Side-chain preferences of an antibody Fv at the surface of CsaA

The binder covers a surface of the bacterial secretion chaperone CsaA made mostly of loops and short stretches of strand, where a run of small residues lies beside several lysines and an arginine. The structures and effects on binding described here are computed predictions, not measurements.

Target sequence: MIKQISEYSSFTVLDIRVGEIVKVEDATTKKPTYRMTVDFGPEIGTKISCGAYRNYKPEELIGKQIIGVVNFAAKKMGPEISEVLILGVPNSAGETIYLTPQTKVDLGVQVF

Starting Fv: VH: EVQLVESGGGLVQPGGSLRLSCAASGFTFSKDSMSWVRQAPGKGLEWVSVIGTKGSAFYADSVKGRFTISRHNSKNTLYLQMNSLRAEDTAVYYCARYRNQEFVWGQGTTVTVSS VL: DIVMTQSPSFLSASVGDRVTITCRASQGIISYLAWYQQKPGKAPKLLIYAASSLQSGVPSRFSGSGSGTEFTLTISSLQPEDFATYYCQQYLYLEWMTFGQGTKLEIK

Backbone model:
């Protein structure tokens, strides 16, 4: 279903940045998720994201650039706190594939 | 035509084990995520487990540690090894295939856990 | 877990009636929602996927709508063969798929 027409201001209120995954650990959540430490550059610093992404091994994620929304309120997930939403799309098997710039860019650049 | 045929159900005592199989045909089995879903008598549908294309397996809390999902891609077969069975595991077990937001279901196989 | 809550749990209606069943997700699932029909002794039958896409072979009197957290299944003109239990299912993440508790539809 196509969403209704929206205002451009609804997009610009989201702070969407490029970051790089620097650490991947097993999260202490009820479901098996990763705790990912993401570097968004010197202005924003590092943020924690908890997400399933178990279709990837940690070594496939570390060093990769991702696109994250950094201005949502932190979400408590059991003992974990998730501070950033990493954007993804499903493949045909329903596995989550992260979004990334086609060519590496500076960390912390804004998505427009 | 996509077909999924479950087998291996039966009557088993509490604490026992059972292995379910799901024979798949009509699609490229190795490229799709596969699931087990169960339905206790008179109850709703409950997701049990899923296995991804690279073998990553996930379980509902109610079965974690007791059930193991696996796949044998060259035989086009999905498995569910059920150990330490309890009365509440009594259900019809369905095999389901996910592709492009569509689920295709098998006919189900019945597991009864009773003394 | 993403909890799926259906309303109503039971529904009694007459042939020809317009019937609406709602499904609410405890958090946003975009449009990754399916509707199933299940008759006694049968496997569930997929009616609607992606919130509003009609599965091949399903009569056009069935329709789905909604996104985010609120979804509806509508039967525009109830037929005798539509007596069944209806389930919604979210599948945003396959690791956390959940079903609604079901809506039993009875013919008056």
């Amino acid at each position: 279903m196509i969403k209704q027409i929206s205002e451009y201001s609804s997009f610009t209120v989201l702070d969407i940045r490029v970051g790089e995954i620097v650490k991947v650990e097993d999260a202490t959540t009820k479901k098996p998720t990763y705790r990912m430490t993401v570097d968004f550059g010197p202005e924003i610093g590092t943020k924690i994201s908890c997400g399933a992404y178990r279709n990837y091994k940690p070594e496939e994620l570390i060093g990769k650039q991702i696109i994250g929304v950094v201005n949502f309120a932190a979400k408590k997930m059991g003992p974990e706190i998730s501070e950033v939403l990493i954007l993804g799309v499903p493949n045909s098997a329903g596995e989550t594939i992260y979004l990334t710039p086609q060519t590496k860019v500076d960390l912390g650049v804004q998505v427009f | 035509e996509v077909q999924l045929v479950e087998s291996g159900g039966g009557l088993v005592q509490p604490g026992g084990s059972l292995r379910l199989s799901c024979a798949a045909s009509g699609f490229t089995f190795s490229k799709d995520s596969m699931s087990w879903v169960r339905q206790a008598p008179g109850k709703g549908l409950e997701w049990v487990s899923v296995i991804g294309t690279k073998g990553s397996a996930f379980y509902a809390d109610s079965v974690k540690g007791r059930f193991t999902i696996s796949r044998h891609n060259s035989k086009n077969t999905l498995y569910l090894q059920m150990n330490s069975l309890r009365a509440e595991d009594t259900a019809v077990y369905y095999c389901a295939r996910y592709r492009n937001q569509e689920f295709v279901w098998g006919q189900g196989t019945t597991v009864t856990v009773s003394s | 877990d993403i909890v799926m809550t259906q309303s109503p749990s039971f529904l009694s209606a007459s042939v020809g009636d317009r019937v609406t069943i709602t499904c609410r997700a405890s958090q946003g699932i975009i449009s990754y929602l399916a509707w199933y029909q299940q008759k006694p002794g049968k496997a569930p039958k997929l009616l609607i996927y992606a919130a509003s896409s009609l599965q091949s072979g399903v009569p056009s009197r069935f329709s789905g709508s909604g996104s985010g957290t609120e979804f509806t299944l509508t039967i525009s003109s109830l037929q005798p063969e539509d007596f069944a239990t209806y389930y919604c299912q979210q599948y945003l993440y396959l690791e956390w798929m959940t079903f609604g508790q079901g809506t039993k539809l009875e013919i008056k």

Binder residues are marked HC (heavy chain) or LC (light chain), and unmarked residues belong to the target. Numbering is sequential along each chain and follows no antibody scheme. At the outset, HC S33, HC T53, HC Y98, HC N100, LC Y32 and LC L94 line the target segment from P90 to E95. HC F58 rests against P32 and R54, while HC K54, HC D61 and LC D1 form salt bridges with E60, K30 and K31, respectively.

1. Should HC S33L, HC K54E and HC Y59R be made, predicted recognition of the target deteriorates sharply. The mutant cannot be placed reliably, so its contacts are unknown. Leucine lacks the hydroxyl with which HC S33 can bond to the A93 backbone, and glutamate reverses the charge that paired with E60; either may contribute. The starting design remains the running best.

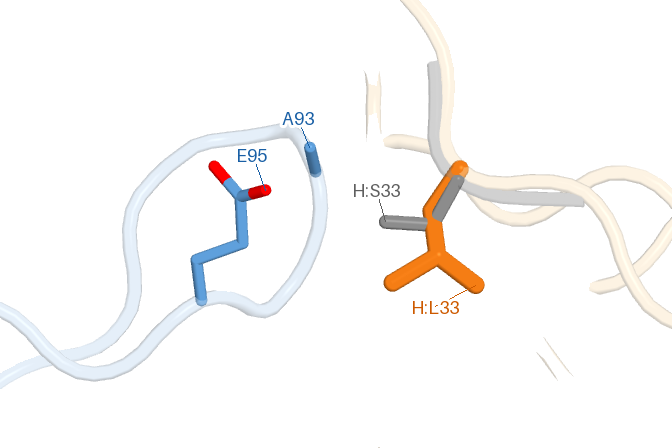
HC S33L near A93 and E95, with the mutant laid onto the earlier pose; old side chains are gray, new ones orange and target residues blue. The close-ups each come from a single predicted structure, whose polar contacts are dashed; a bond that most other predictions lack is treated as absent in the text.

2. Assuming the binder acquires HC S56F, the modelled complex is more stable. This CDR-H2 serine hydrogen-bonded to the R54 backbone, whereas phenylalanine lies against P32 and R54. Proline rings and arginine side chains both make good partners for an aromatic face, which probably outweighs the loss of that bond and of the salt bridge from HC K54 to E60. The substitution is carried forward.

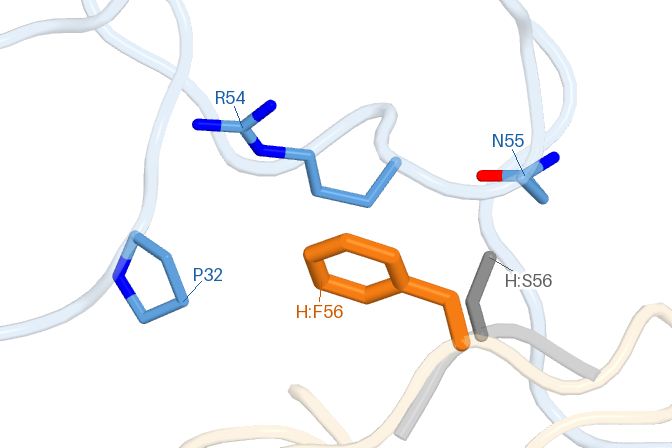
HC S56F with target P32, R54 and N55.

3. If we introduce HC R99H and LC L94I, we see tighter predicted binding. Histidine only grazes S92, as arginine did, and isoleucine sits against G94, as leucine did. Elsewhere, LC Q27 gains a hydrogen bond to K75 and LC W96 reaches A52. The benefit may therefore be indirect, and it cannot be assigned to either substitution. Both are kept.

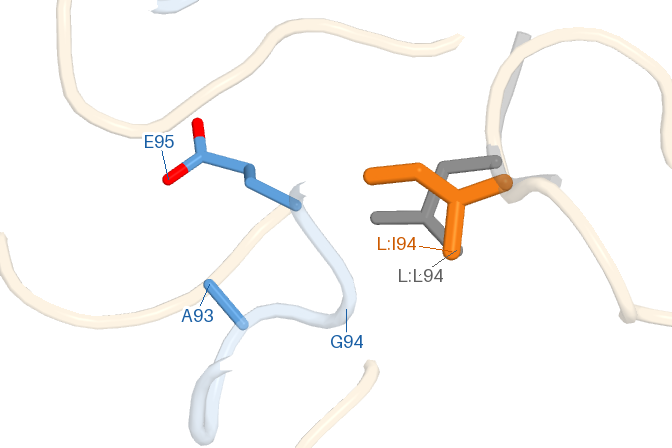
LC L94I with target A93, G94 and E95.

4. The LC I30N mutant is built from the running best and is predicted to bind neither more nor less strongly. In CDR-L1, asparagine turns a marginal contact with K3 into a hydrogen bond, but the bond from LC Q27 to K75 disappears. The two changes plausibly cancel, and the substitution is not adopted here.

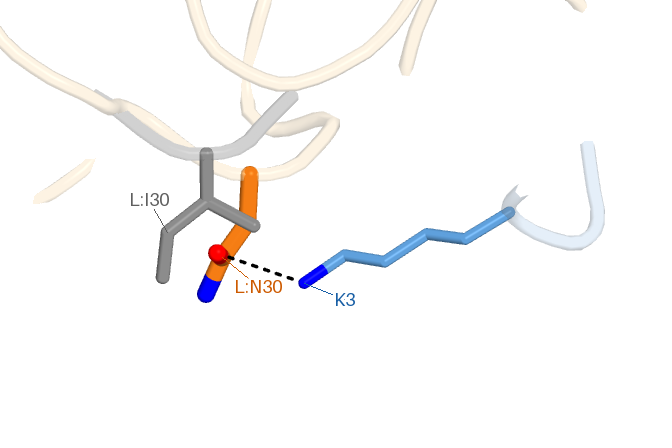
LC I30N with target K3.

5. With LC S53T, LC I94P and LC E95P, the mutant's computed binding falls far short of the running best. LC position 53 has no persistent contact either way. LC P94 still meets G94, but LC P95 gives up A52, and the hydrogen bonds from HC Y59 to K31 and from HC K64 to K30 are lost. Consecutive prolines may constrain CDR-L3 unfavorably, and the return of the E60 salt bridge does not compensate. None is retained.

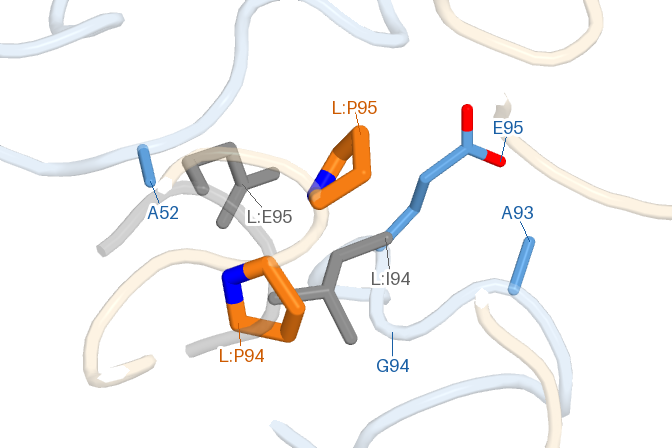
LC I94P and LC E95P with target A52, A93, G94 and E95.

6. Should HC D32H, HC S33P and LC S52E be made, recognition is expected to worsen greatly. HC H32 now touches A93, and LC E52 stays against M1. Proline, however, cannot donate the hydrogen bond that HC S33 made to A93. It leans on target E95 instead, and HC T53 loses its backbone bond and packing there. This disruption seems to outweigh new salt bridges to E60 and K31, and the mutant is set aside.

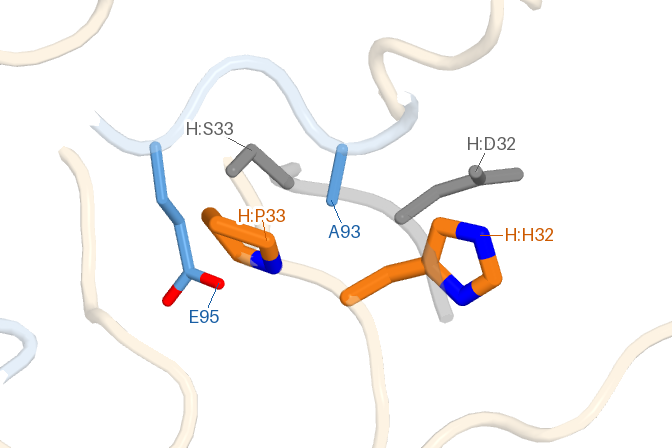
HC S33P and HC D32H with target A93 and E95.

7. Assuming HC T53S and LC Y93S, the predicted complex is much less stable. HC S53 preserves the hydrogen bonding to target E95 but, lacking threonine's methyl group, loses the packing; HC K54 also releases the N55 backbone. LC Y93 only brushed T96, although its ring may have supported CDR-L3. Either truncation could be responsible, and neither is kept.

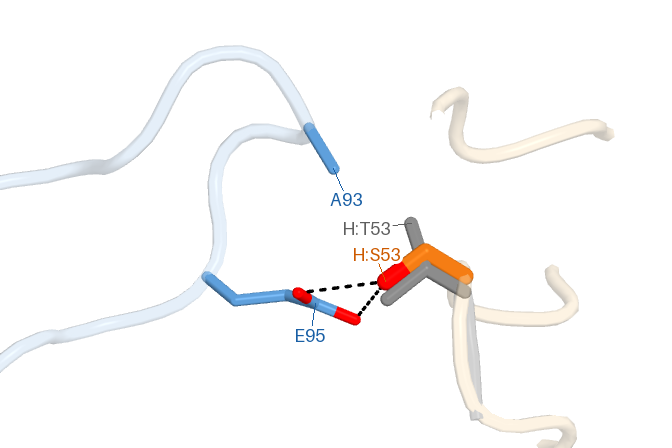
HC T53S with target A93 and E95.

8. If we introduce HC F58I, HC N100T and LC Y32W, modelled binding becomes far looser. HC F58 spanned P32, A52 and R54, whereas isoleucine reaches only P32. HC T100 keeps the backbone bond to S92 without the packing, and LC W32 covers P90 as tyrosine did. Reduced coverage of both patches is a likely cause, and the running best stands.

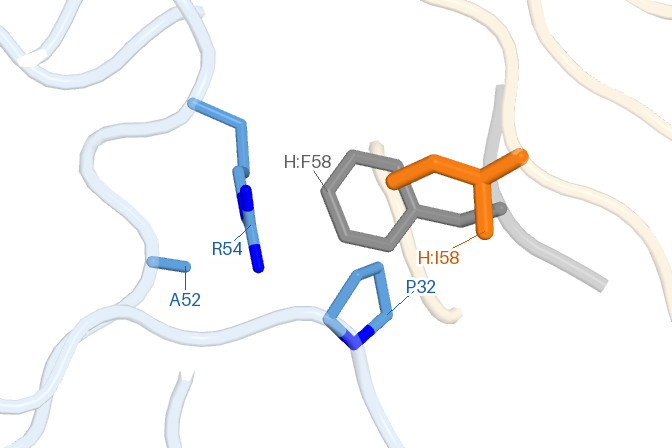
HC F58I with target P32, A52 and R54.

9. The next mutant carries HC F58E, LC I94Q and LC E95I, and is predicted to be much the weaker binder. Despite its complementary charge, HC E58 scarcely reaches R54. The pose shifts: LC Q94 meets P90 and G94, LC I95 moves from A52 to G94, HC F56 leaves P32, and HC K64 approaches the like-charged K31. Charge appears a poor replacement for the ring, though the LC changes may share the blame. All are discarded.

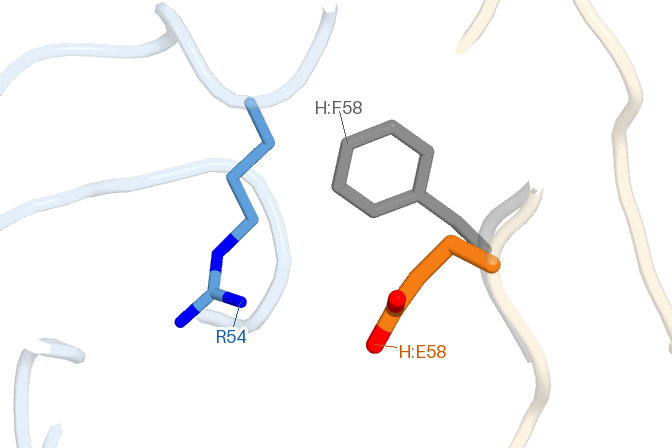
HC F58E with target R54, the old binder laid onto the new pose.

10. Bearing HC G52L, LC S53T and LC W96D, the mutant outperforms the running best in predicted binding. HC G52 hardly met target E95, whereas leucine fills the space against R54, N55 and E95. LC D96 gives up tryptophan's contacts with T33 and A52 but stays against K31, whose charge may suit it. LC T53 remains clear of the target. The added leucine packing is an attractive explanation, although it is not isolated. All three are carried forward.

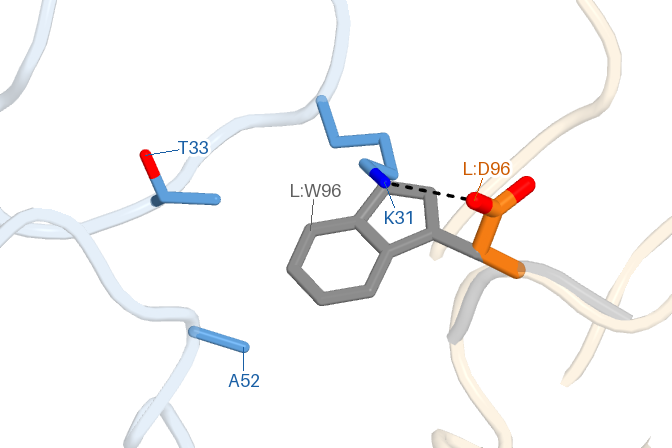
LC W96D with target K31, T33 and A52.

11. Should HC F56D, HC A57S and LC D96W be made, predicted recognition declines steeply. The restored tryptophan regains T33 and A52, but HC D56 loses P32, HC S57 loses a faint contact with the same proline, and HC L52 parts from R54. Given the gain from HC S56F alone, removal of the ring is the likeliest cause. The running best is unchanged.

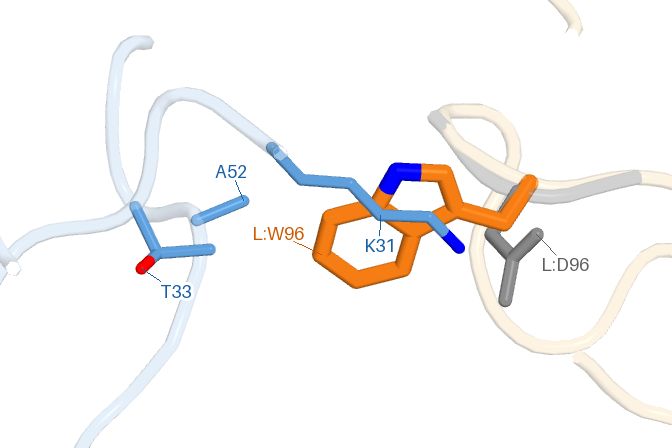
LC D96W with target K31, T33 and A52.

12. Assuming the binder acquires HC T53N and HC F58W, the computed complex is far less stable. Tryptophan extends the contact at HC 58 to K31 and A52, but asparagine forfeits threonine's hydrogen bonds and packing with target E95. The wider contact apparently cannot repay that loss, or the larger ring is itself a poor fit. Neither is adopted.

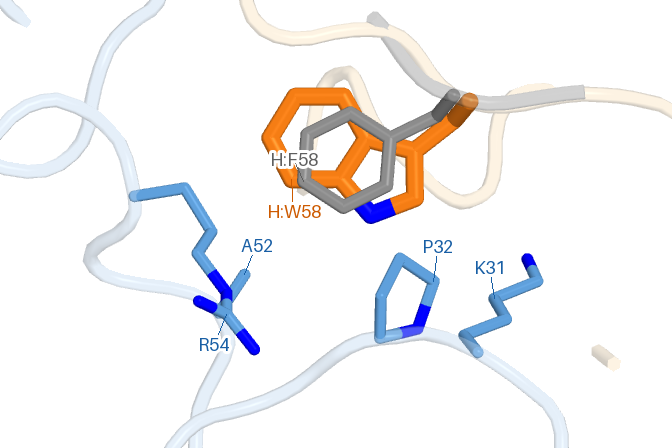
HC F58W with target K31, P32, A52 and R54.

13. If we introduce HC D32R, LC I30N and LC M97Y, we see tighter modelled binding. LC N30 again bonds to K3, and this time there is no bond to K75 to lose, since it disappeared with mutant 10. HC R32 makes no lasting contact, LC Y97 just reaches G94, and LC D96 slips from K31. Because LC I30N was neutral alone, these contacts explain the gain only in part. All three join the running best.

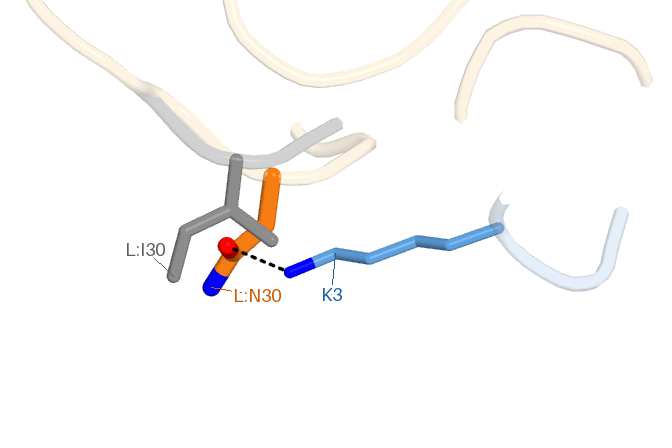
LC I30N with target K3.

14. The HC F56M and LC Y32F mutant is built from the running best and is expected to bind much more weakly. Methionine retains R54 but loses P32, and HC L52 again leaves R54, suggesting that a flexible hydrophobic chain cannot stand in for the ring. LC F32 still covers P90, although the neighboring LC N30 loses its bond to K3. Both substitutions are rejected.

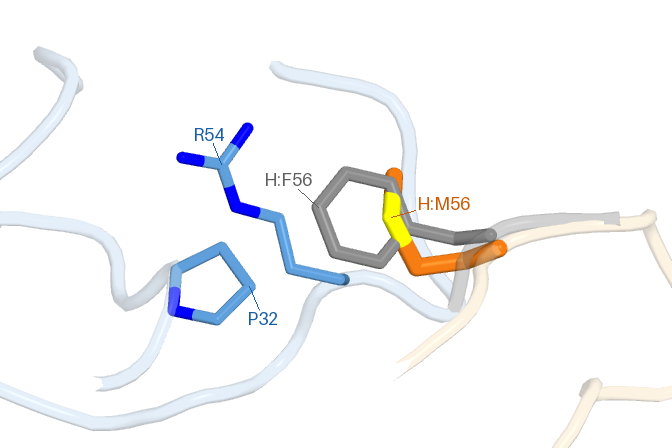
HC F56M with target P32 and R54.

15. With HC Y98F and LC Y97F, predicted binding is far below that of the running best. Each substitution removes only a hydroxyl. HC F98 keeps A93 and G94 but loses S92, and LC F97 no longer reaches G94. HC S33 and HC N100 also lose their packing with A93 and S92, although the E60 salt bridge returns. One or both hydroxyls may help seat the target loop, and the tyrosines are retained.

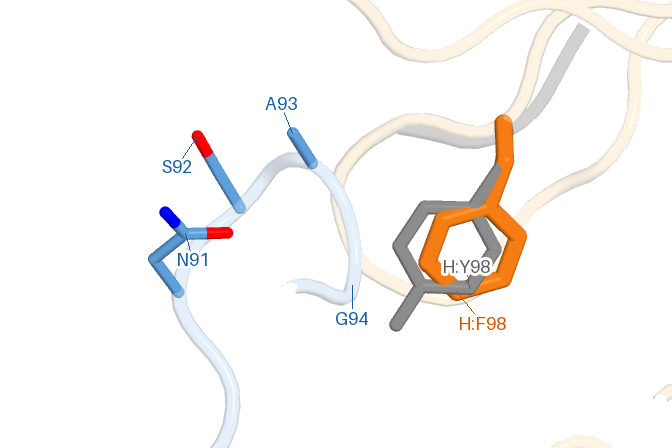
HC Y98F with target N91, S92, A93 and G94.

The best design overall is mutant 13, which is predicted to bind far better than the starting Fv. It carries HC D32R, HC G52L, HC S56F and HC R99H, together with LC I30N, LC S53T, LC L94I, LC W96D and LC M97Y.

Final Fv: VH: EVQLVESGGGLVQPGGSLRLSCAASGFTFSKRSMSWVRQAPGKGLEWVSVILTKGFAFYADSVKGRFTISRHNSKNTLYLQMNSLRAEDTAVYYCARYHNQEFVWGQGTTVTVSS VL: DIVMTQSPSFLSASVGDRVTITCRASQGINSYLAWYQQKPGKAPKLLIYAASTLQSGVPSRFSGSGSGTEFTLTISSLQPEDFATYYCQQYLYIEDYTFGQGTKLEIK

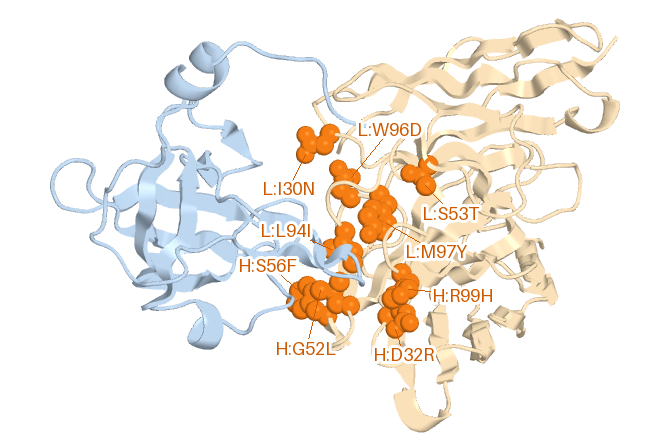
The whole final complex, with the target pale blue, the binder pale orange and side chains that differ from the start as orange spheres.

The predictions favor a binder that holds two patches of CsaA. At P32 and R54, they favor phenylalanine at HC 56 and HC 58, with leucine at HC 52 bridging R54, N55 and target E95. Along P90 to E95, they favor small hydroxyl-bearing residues at HC S33 and HC T53, tyrosine at HC 98, asparagine at HC 100 against S92, an aromatic at LC 32 over P90, and isoleucine at LC 94 against G94. Polar partners suit the peripheral lysines: HC D61 and HC K64 at K30, the LC E95 backbone at K31, and LC N30 at K3.

The predictions disfavor replacing the CDR-H2 phenylalanines with acidic or aliphatic side chains, placing proline at HC 33 or at LC 94 and 95, altering HC T53, and removing the hydroxyls of HC Y98 and LC Y97 together. The E60 salt bridge appears dispensable. Most of these preferences are inferred from combined substitutions, and only HC S56F shows a predicted gain in isolation.